# Computed effects of sequence changes in an antibody Fv designed against sheep interleukin-4

The target was interleukin-4 from sheep (Ovis aries), a helical cytokine of the immune system. The site comprised a helix near each end of its chain, together with loop residues close to the termini.

Target sequence: HKCDITLEEIIKTLNILTSRKNSCMELPVADVFAAPKNATEKETFCRAGIELRRIYRSHMCLNKFLGGLDRNLSSLASKTCSVNEAKTSTSTLRDLLERLKTIMREKYSKC

Starting Fv sequences: VH: QVQLVQSGAEVKKPGASVKVSCKAFGYTITDYDMHWVRQAPGQGLEWVGWIDPDDGKTRYAQKFQGRVTMTRDTSISTAYMELSRLRSDDTAVYYCARDLSSTTPAPASWGQGTMVTVSS VL: DIQMTQSPSSVSASVGDRVTIACQASQYNVAIVNWYQQRPGKAPQLLIYKESTLQSGVPSRFSGSGSGTDFTLTINSLQPEDFATYYCQQSGKGLFTFGGGTKLEIK

The predicted pose of the binder on its target:
């Protein structure tokens, strides 16, 4: 299996974001990994993209990094995903990025 | 309990090839990637490559590309590493090592090592 | 390829000391970082995987941390059996790279 350049760019962006101090990292996001329980990985990435867009469009912080991450993540995500209006727990941007990093690092180590 | 048992020491002349074997006990060899790592006398660890024994897919360090071939025989639970066109700086102990899990790429269970000496 | 620069190359310490070993990746595309212990004449042993998770059977005096490109292994309250060489290792792009090693000598 060939390493995708998109995956390499995602890893770089996540390593940079998670190694820096920035108060925007504590902003609340939906916990896309908590629900729905039966979501596919592609659907989970799609919902993560929605949360990233909310942050960089509404708060105008980390825009370059989050915008780039969103665009690269979109190539691994489903084109659309339903937004379940049923209650989901909240998390922080930091937690979202750390959990994405865990998934992506394992993929990048196995390519 | 997991155990990896390697073939015995080899002495080779420059230009020859060597094939080291690694027999797995205590687990199903096709479930985990197998790494090969070498260590020249007094030197550090150097990764050579890995093989997925299930389908035979391999990845090699750039330094060894074109000179190393990793194979396996699943019927006898054995992985192999063959290094060709040997040079004196290929003198090293060669280890096989199994990944910790299918999802965590971390060589965790190690063979006893095979000394390969290349003398001019 | 990602290079792992390990420091110091050697250290002498007393039983009971705290020792910290550092490892730095050359690029931000580093993936999973693991740590190994190798006693003289023995095969390496996995100590820590995924930067901070202790392998089964490893004493709690060992700990690992790091993010971005900077990673550390810490041994609290050094014991005589900790005399060994330590290696970091990363697995980016499906390629594995070891650091140069740190030889720990106990006074």
């Amino acid at each position: 299996h060939k390493c995708d350049i998109t995956l390499e760019e995602i890893i770089k962006t996540l390593n940079i974001l998670t190694s820096r101090k920035n108060s925007c990292m504590e902003l609340p996001v939906a916990d896309v990994f908590a629900a729905p329980k039966n979501a596919t990985e592609k659907e989970t990435f799609c919902r993560a993209g929605i949360e990233l867009r909310r942050i960089y469009r509404s708060h105008m912080c980390l825009n370059k990094f989050l915008g780039g991450l969103d665009r690269n993540l979109s190539s691994l995500a489903s084109k659309t995903c339903s937004v379940n209006e049923a209650k989901t727990s909240t998390s922080t941007l930091r937690d979202l990025l750390e959990r994405l990093k865990t998934i992506m690092r394992e993929k990048y180590s196995k390519c | 309990q997991v155990q990896l048992v390697q073939s015995g020491a080899e002495v080779k002349k420059p230009g020859a090839s060597v094939k080291v074997s690694c027999k797995a006990f205590g687990y199903t060899i096709t479930d985990y990637d197998m790494h090969w790592v070498r260590q020249a006398p007094g030197q550090g660890l150097e990764w050579v490559g890995w093989i997925d024994p299930d389908d035979g897919k391999t990845r090699y360090a750039q330094k060894f590309q074109g000179r190393v071939t990793m194979t396996r025989d699943t019927s006898i639970s054995t992985a192999y590493m063959e290094l060709s066109r040997l040079r004196s700086d290929d003198t090293a102990v060669y280890y096989c090592a199994r990944d910790l899990s299918s999802t965590t790429p971390a060589p965790a269970s190690w063979g006893q090592g095979t000394m390969v000496t290349v003398s001019s | 390829d990602i290079q792992m620069t390990q420091s110091p190359s050697s250290v002498s310490a007393s039983v009971g000391d705290r020792v910290t070993i550092a490892c730095q990746a050359s690029q931000y595309n580093v993936a999973i970082v693991n740590w190994y212990q190798q006693r003289p004449g023995k095969a390496p042993q996995l100590l820590i995987y995924k930067e901070s998770t202790l392998q089964s059977g490893v004493p709690s005096r060992f700990s690992g941390s790091g993010s971005g490109t900077d990673f550390t292994l810490t041994i609290n309250s050094l014991q005589p059996e900790d005399f060994a060489t330590y290696y970091c290792q990363q697995s980016g792009k499906g390629l594995f790279t070891f650091g140069g090693g740190t030889k720990l000598e106990i006074k």

Residues were numbered sequentially along each chain shown, and those without a heavy-chain or light-chain label belong to the target. Every structure and outcome reflects a prediction model's reading of the interface, not a laboratory measurement.

In the starting model, CDR-L1 lay across both helices, meeting E8, K12 and N15 on one and R105, E106 and Y108 on the other. CDR-L2 formed salt bridges with R105 and E106, and CDR-L3 hydrogen-bonded to Y108 and S109. The heavy chain reached S109, K110 and C111. Each step altered the best design so far, called the working design, and was judged against it.

Step 1. For the light-chain Y28N variant, the predicted strength of binding shrank sharply. The CDR-L1 tyrosine had rested against K12, N15 and I16, with its backbone hydrogen-bonded to N15. With asparagine, the Fv could not be placed reliably. The small amide probably could not replace the broad packing surface of the ring. The change was discarded.

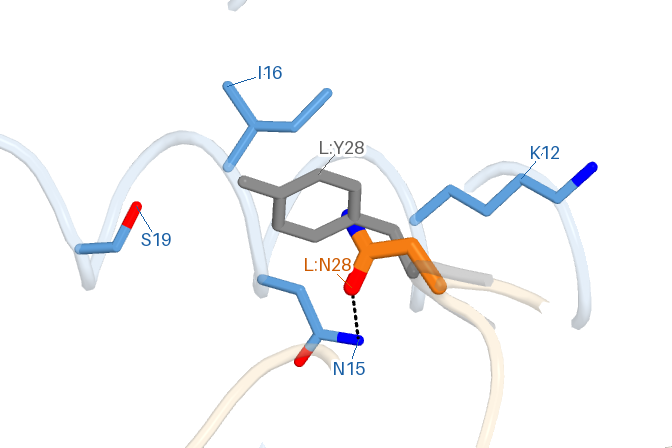
Light-chain Y28N is shown with the old side chain in gray, the new one in orange, and target residues K12, N15, I16 and S19 in blue. The close-ups each come from a single predicted structure, whose polar contacts are dashed; the text counts only contacts that most of the models share.

Step 2. Grafting heavy-chain S102Q and light-chain Y28I/S91E/K93F onto the working design greatly loosened its modelled grip. Heavy-chain S102 had only grazed K110, but the others were well engaged: light-chain Y28 lay on the N-terminal helix, light-chain S91 hydrogen-bonded to S109, and light-chain K93 leaned against C3 and Y108. No dependable pose emerged, so the loss could not be traced to any one change. The set was dropped.

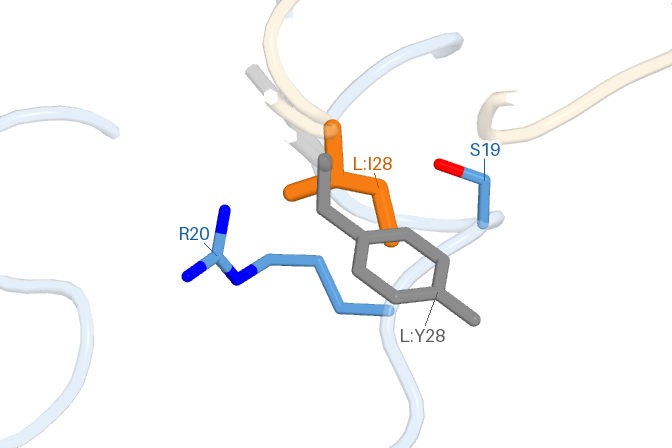
Light-chain Y28I is shown near target S19 and R20, with the old binder laid onto the new pose.

Step 3. The effect of light-chain N29I on predicted binding was a reduction. This CDR-L1 asparagine had packed against E8 and Y108 and hydrogen-bonded to them, whereas the variant had no well-defined placement. An isoleucine side chain cannot form hydrogen bonds, which may explain the loss. The starting Fv remained the working design.

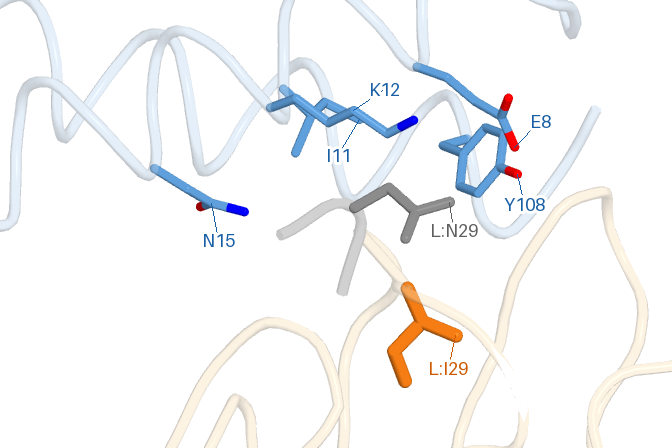
Light-chain N29I is shown with target E8, I11, K12, N15 and Y108.

Step 4. The binder was altered by heavy-chain S102L/P107E and light-chain V30F/F96R, and its computed grip was thereby tightened slightly. Light-chain V30 had made a backbone hydrogen bond to N15; the phenylalanine instead lay against E8, I11 and Y108. In CDR-L3, light-chain F96 had merely brushed S109, while the arginine, a good hydrogen-bond donor, bonded to its backbone. Neither new CDR-H3 residue held a steady contact. The pose shifted, separating heavy-chain D99 from K110 and heavy-chain P105 from S109, and light-chain Y28 now bonded to N15 through its side chain instead of its backbone. The new light-chain contacts plausibly outweighed the losses, although the changes were not separated here. All were carried forward.

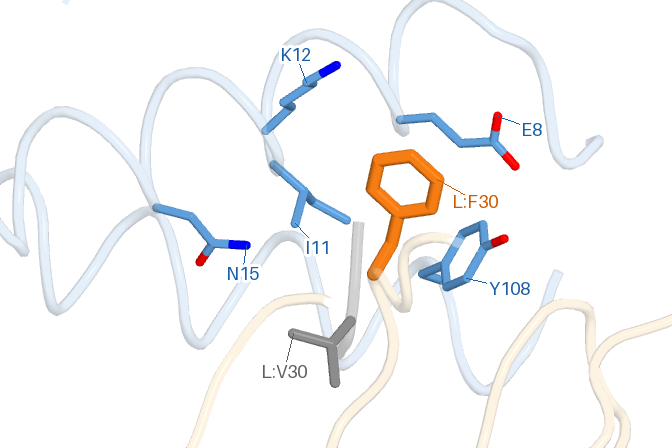
Light-chain V30F is shown with target E8, I11, K12, N15 and Y108.

Step 5. For the variant with heavy-chain S101L and light-chain A31V/I32Y/G94Q, the expected strength of binding persisted at about the same level. Heavy-chain L101 and light-chain V31 added packing against S109, light-chain Y32 sat on R105 as the isoleucine had, and light-chain Q94 lost the glycine's faint contacts with the C-terminus. As the pose moved, light-chain K93 left C3 for a salt bridge with D4, heavy-chain D33 released K110, and heavy-chain R59 released C111. Gains and losses appeared to cancel, and the set was not kept.

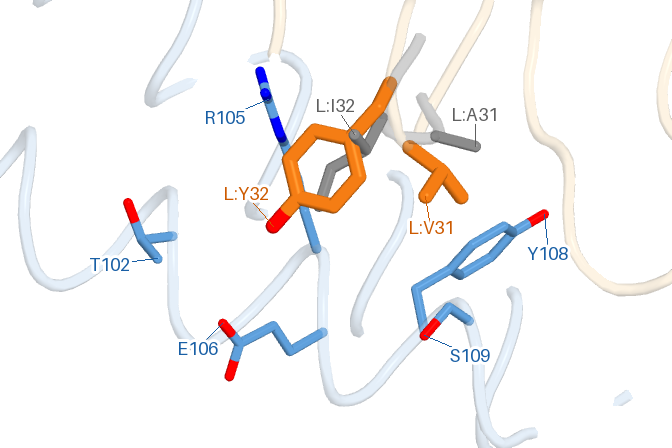
Light-chain A31V/I32Y is shown with target T102, R105, E106, Y108 and S109.

Step 6. Adding heavy-chain P53D/T58I and light-chain N29T/Q55A to the working design slightly improved its predicted grip. None of the replaced residues had been in steady contact, including light-chain N29, which no longer held its original hydrogen bonds. Afterwards only heavy-chain D53, in CDR-H2, made a glancing contact, with K110. Charge attraction there may have helped, but light-chain Y28 lost its hold on K12 and N15, and the contacts did not clearly explain the gain. The set was retained.

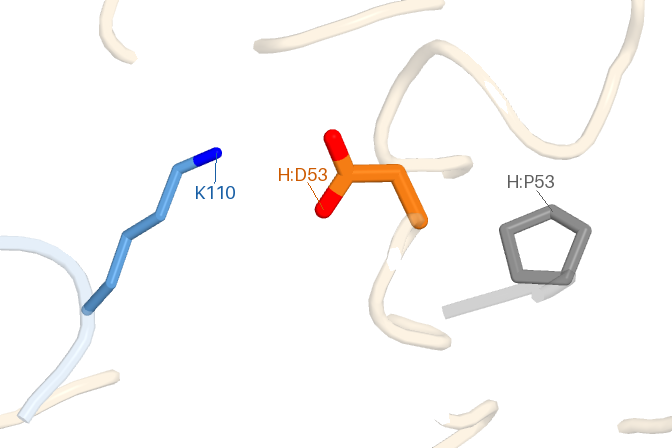
Heavy-chain P53D is shown near target K110, with the old binder laid onto the new pose.

Step 7. The effect of heavy-chain D99E on computed binding, judged against the working design, was an improvement. Neither acid at this CDR-H3 position contacted the target steadily. However, the backbones of heavy-chain L102 and T103 gained hydrogen bonds to E106, and light-chain K50 gained one to target T102. The longer side chain may therefore have acted indirectly, by reseating the loop against the helix. The change was kept.

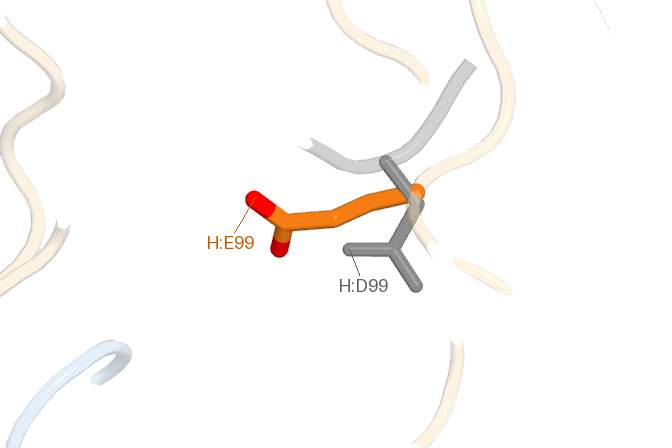
Heavy-chain D99E is shown, with no target residue close enough to be drawn.

Step 8. The binder was altered by heavy-chain T103Y, which severely loosened its predicted grip. The CDR-H3 threonine had packed against target I103 and hydrogen-bonded to E106 through both backbone and side chain. The variant found no reliable pose. Tyrosine also carries a hydroxyl, but at the far end of a bulky ring, which probably could not fit so close to the helix. Threonine stayed.

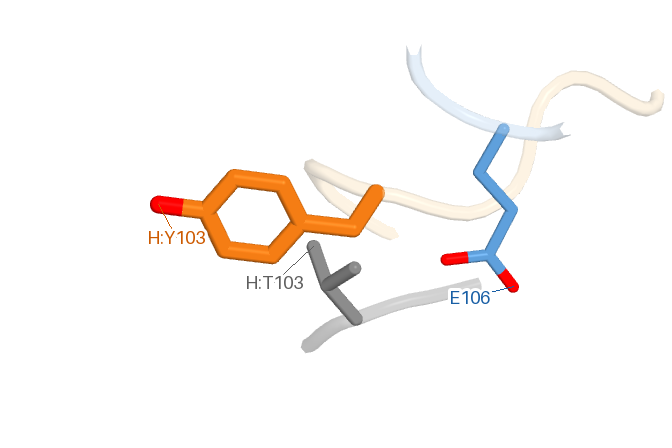
Heavy-chain T103Y is shown near target E106, with the old binder laid onto the new pose.

Step 9. For the light-chain F30V variant, the modelled strength of binding was essentially unchanged. Valine kept the packing against E8, I11 and Y108, gave up K12, and added a backbone hydrogen bond to R105. Elsewhere, heavy-chain E99 paired with K110, heavy-chain P105 met S109, and light-chain Y28 returned to K12. Heavy-chain L102 and T103, however, lost their backbone bonds to E106, which may have offset those gains. The working design kept phenylalanine.

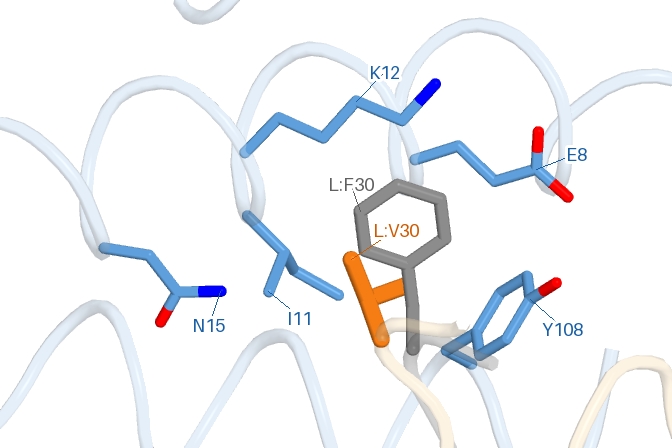
Light-chain F30V is shown with target E8, I11, K12, N15 and Y108.

Step 10. Introducing light-chain F30N into the working design greatly loosened its expected grip. Asparagine still touched I11 and Y108 and formed hydrogen bonds to N15 and, through its backbone, R105, but packing against E8 and K12 disappeared. Heavy-chain K57 bonded to the C111 backbone while coming near the like-charged K2. The CDR-H3 backbone bonds to E106 were lost too, although valine had lost them without a net penalty. A likelier cause was a polar amide on a patch better suited to nonpolar side chains, perhaps compounded by the charge repulsion. The change was rejected.

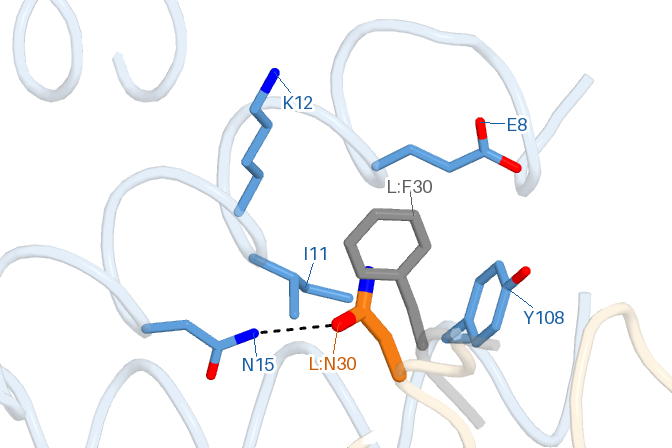
Light-chain F30N is shown with target E8, I11, K12, N15 and Y108.

Step 11. The effect of light-chain F30D/A31M/G94W/R96S on predicted binding was a large reduction. Light-chain F30 had covered the patch around I11, light-chain A31 had made a backbone bond to R105, and light-chain G94 and R96 had bonded to the S109 backbone. The variant could not be positioned with any certainty. Aspartate may have been repelled by E8, tryptophan may have crowded a close backbone contact, and serine may have fallen short of S109, but these effects could not be separated. None of the changes was kept.

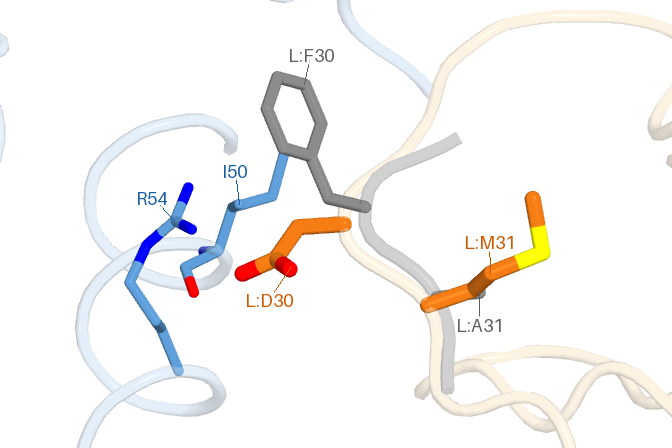
Light-chain F30D/A31M is shown near target I50 and R54, with the old binder laid onto the new pose.

Step 12. The binder was altered by heavy-chain D33Q, and its computed grip became far looser. The CDR-H1 aspartate had formed a salt bridge with K110, and with glutamine no trustworthy pose remained. Glutamine is longer and uncharged, so the result suggested that this charge pair helped anchor the heavy chain. Aspartate was retained.

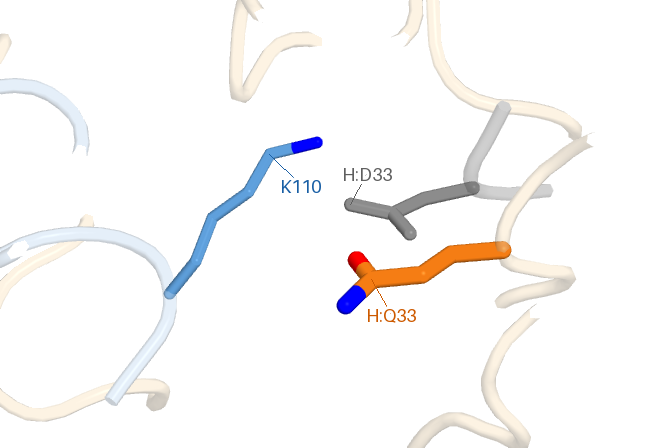
Heavy-chain D33Q is shown with target K110.

Step 13. For the heavy-chain T28N/T104K/A106K variant, the predicted strength of binding grew. The first change lay in CDR-H1 and the others in CDR-H3, and none of these positions touched the target steadily before or after. The contacts did not explain the gain, although an effect on loop shape or overall charge was possible. The set entered the working design.

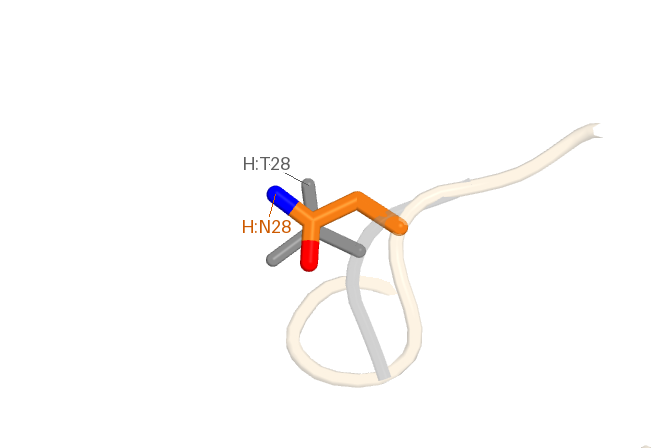
Heavy-chain T28N is shown, with no target residue near enough to be drawn.

Step 14. Grafting light-chain F30V onto this working design improved its modelled grip. Valine now preserved the phenylalanine's packing against E8, I11, K12 and Y108 and added the backbone bond to R105, while light-chain Y28 regained K12. Unlike in step 9, the CDR-H3 bonds to E106 survived. The two backgrounds differed only by the changes of step 13, so the value of valine apparently depended on them. The change was kept.

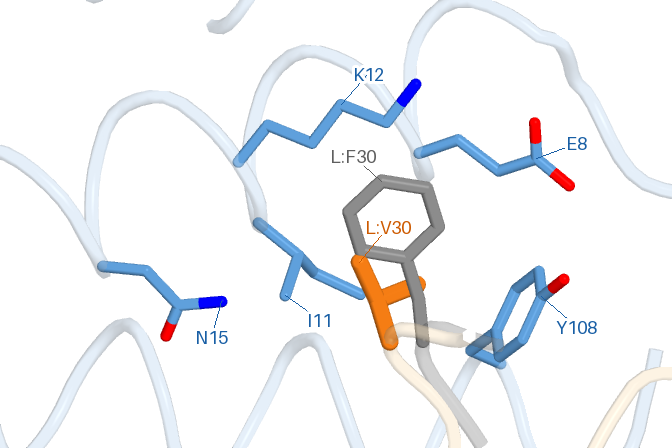
Light-chain F30V is shown with target E8, I11, K12, N15 and Y108.

The design from step 14 was the best overall, with a well-defined modelled interface and predicted binding far better than at the start. It carried heavy-chain T28N/P53D/T58I/D99E/S102L/T104K/A106K/P107E and light-chain N29T/Q55A/F96R.

Final Fv sequences: VH: QVQLVQSGAEVKKPGASVKVSCKAFGYNITDYDMHWVRQAPGQGLEWVGWIDDDDGKIRYAQKFQGRVTMTRDTSISTAYMELSRLRSDDTAVYYCARELSLTKPKEASWGQGTMVTVSS VL: DIQMTQSPSSVSASVGDRVTIACQASQYTVAIVNWYQQRPGKAPQLLIYKESTLASGVPSRFSGSGSGTDFTLTINSLQPEDFATYYCQQSGKGLRTFGGGTKLEIK

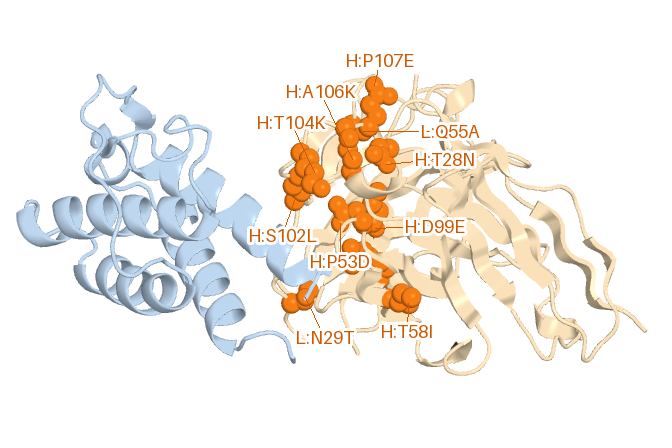
The whole final complex is shown with the target in pale blue, the binder in pale orange, and the side chains that differ from the start as orange spheres.

Overall, the predictions favored a binder that spanned both helices and held the target's C-terminus. K110 called for an acid at heavy-chain position 33, with heavy-chain W50 packed alongside and heavy-chain R59 bonded to the C111 backbone. E106 was held by small hydroxyl side chains, heavy-chain S101 and T103, and by the CDR-H3 backbone. Glutamate was preferred to aspartate at heavy-chain position 99, despite making no steady contact itself.

At light-chain position 30, the predictions favored a nonpolar side chain on the patch formed by E8, I11, K12 and Y108, with valine matching or beating phenylalanine, and with light-chain Y28 nearby on K12. In the final model, light-chain E51 and K93 complemented the charges of R105 and E8, while light-chain G94 and R96 bonded to the S109 backbone. The predictions argued against asparagine at light-chain position 28 or 30, isoleucine at light-chain position 29 while that site was hydrogen-bonded, a bulky ring at heavy-chain position 103, and removal of the heavy-chain D33 charge facing K110.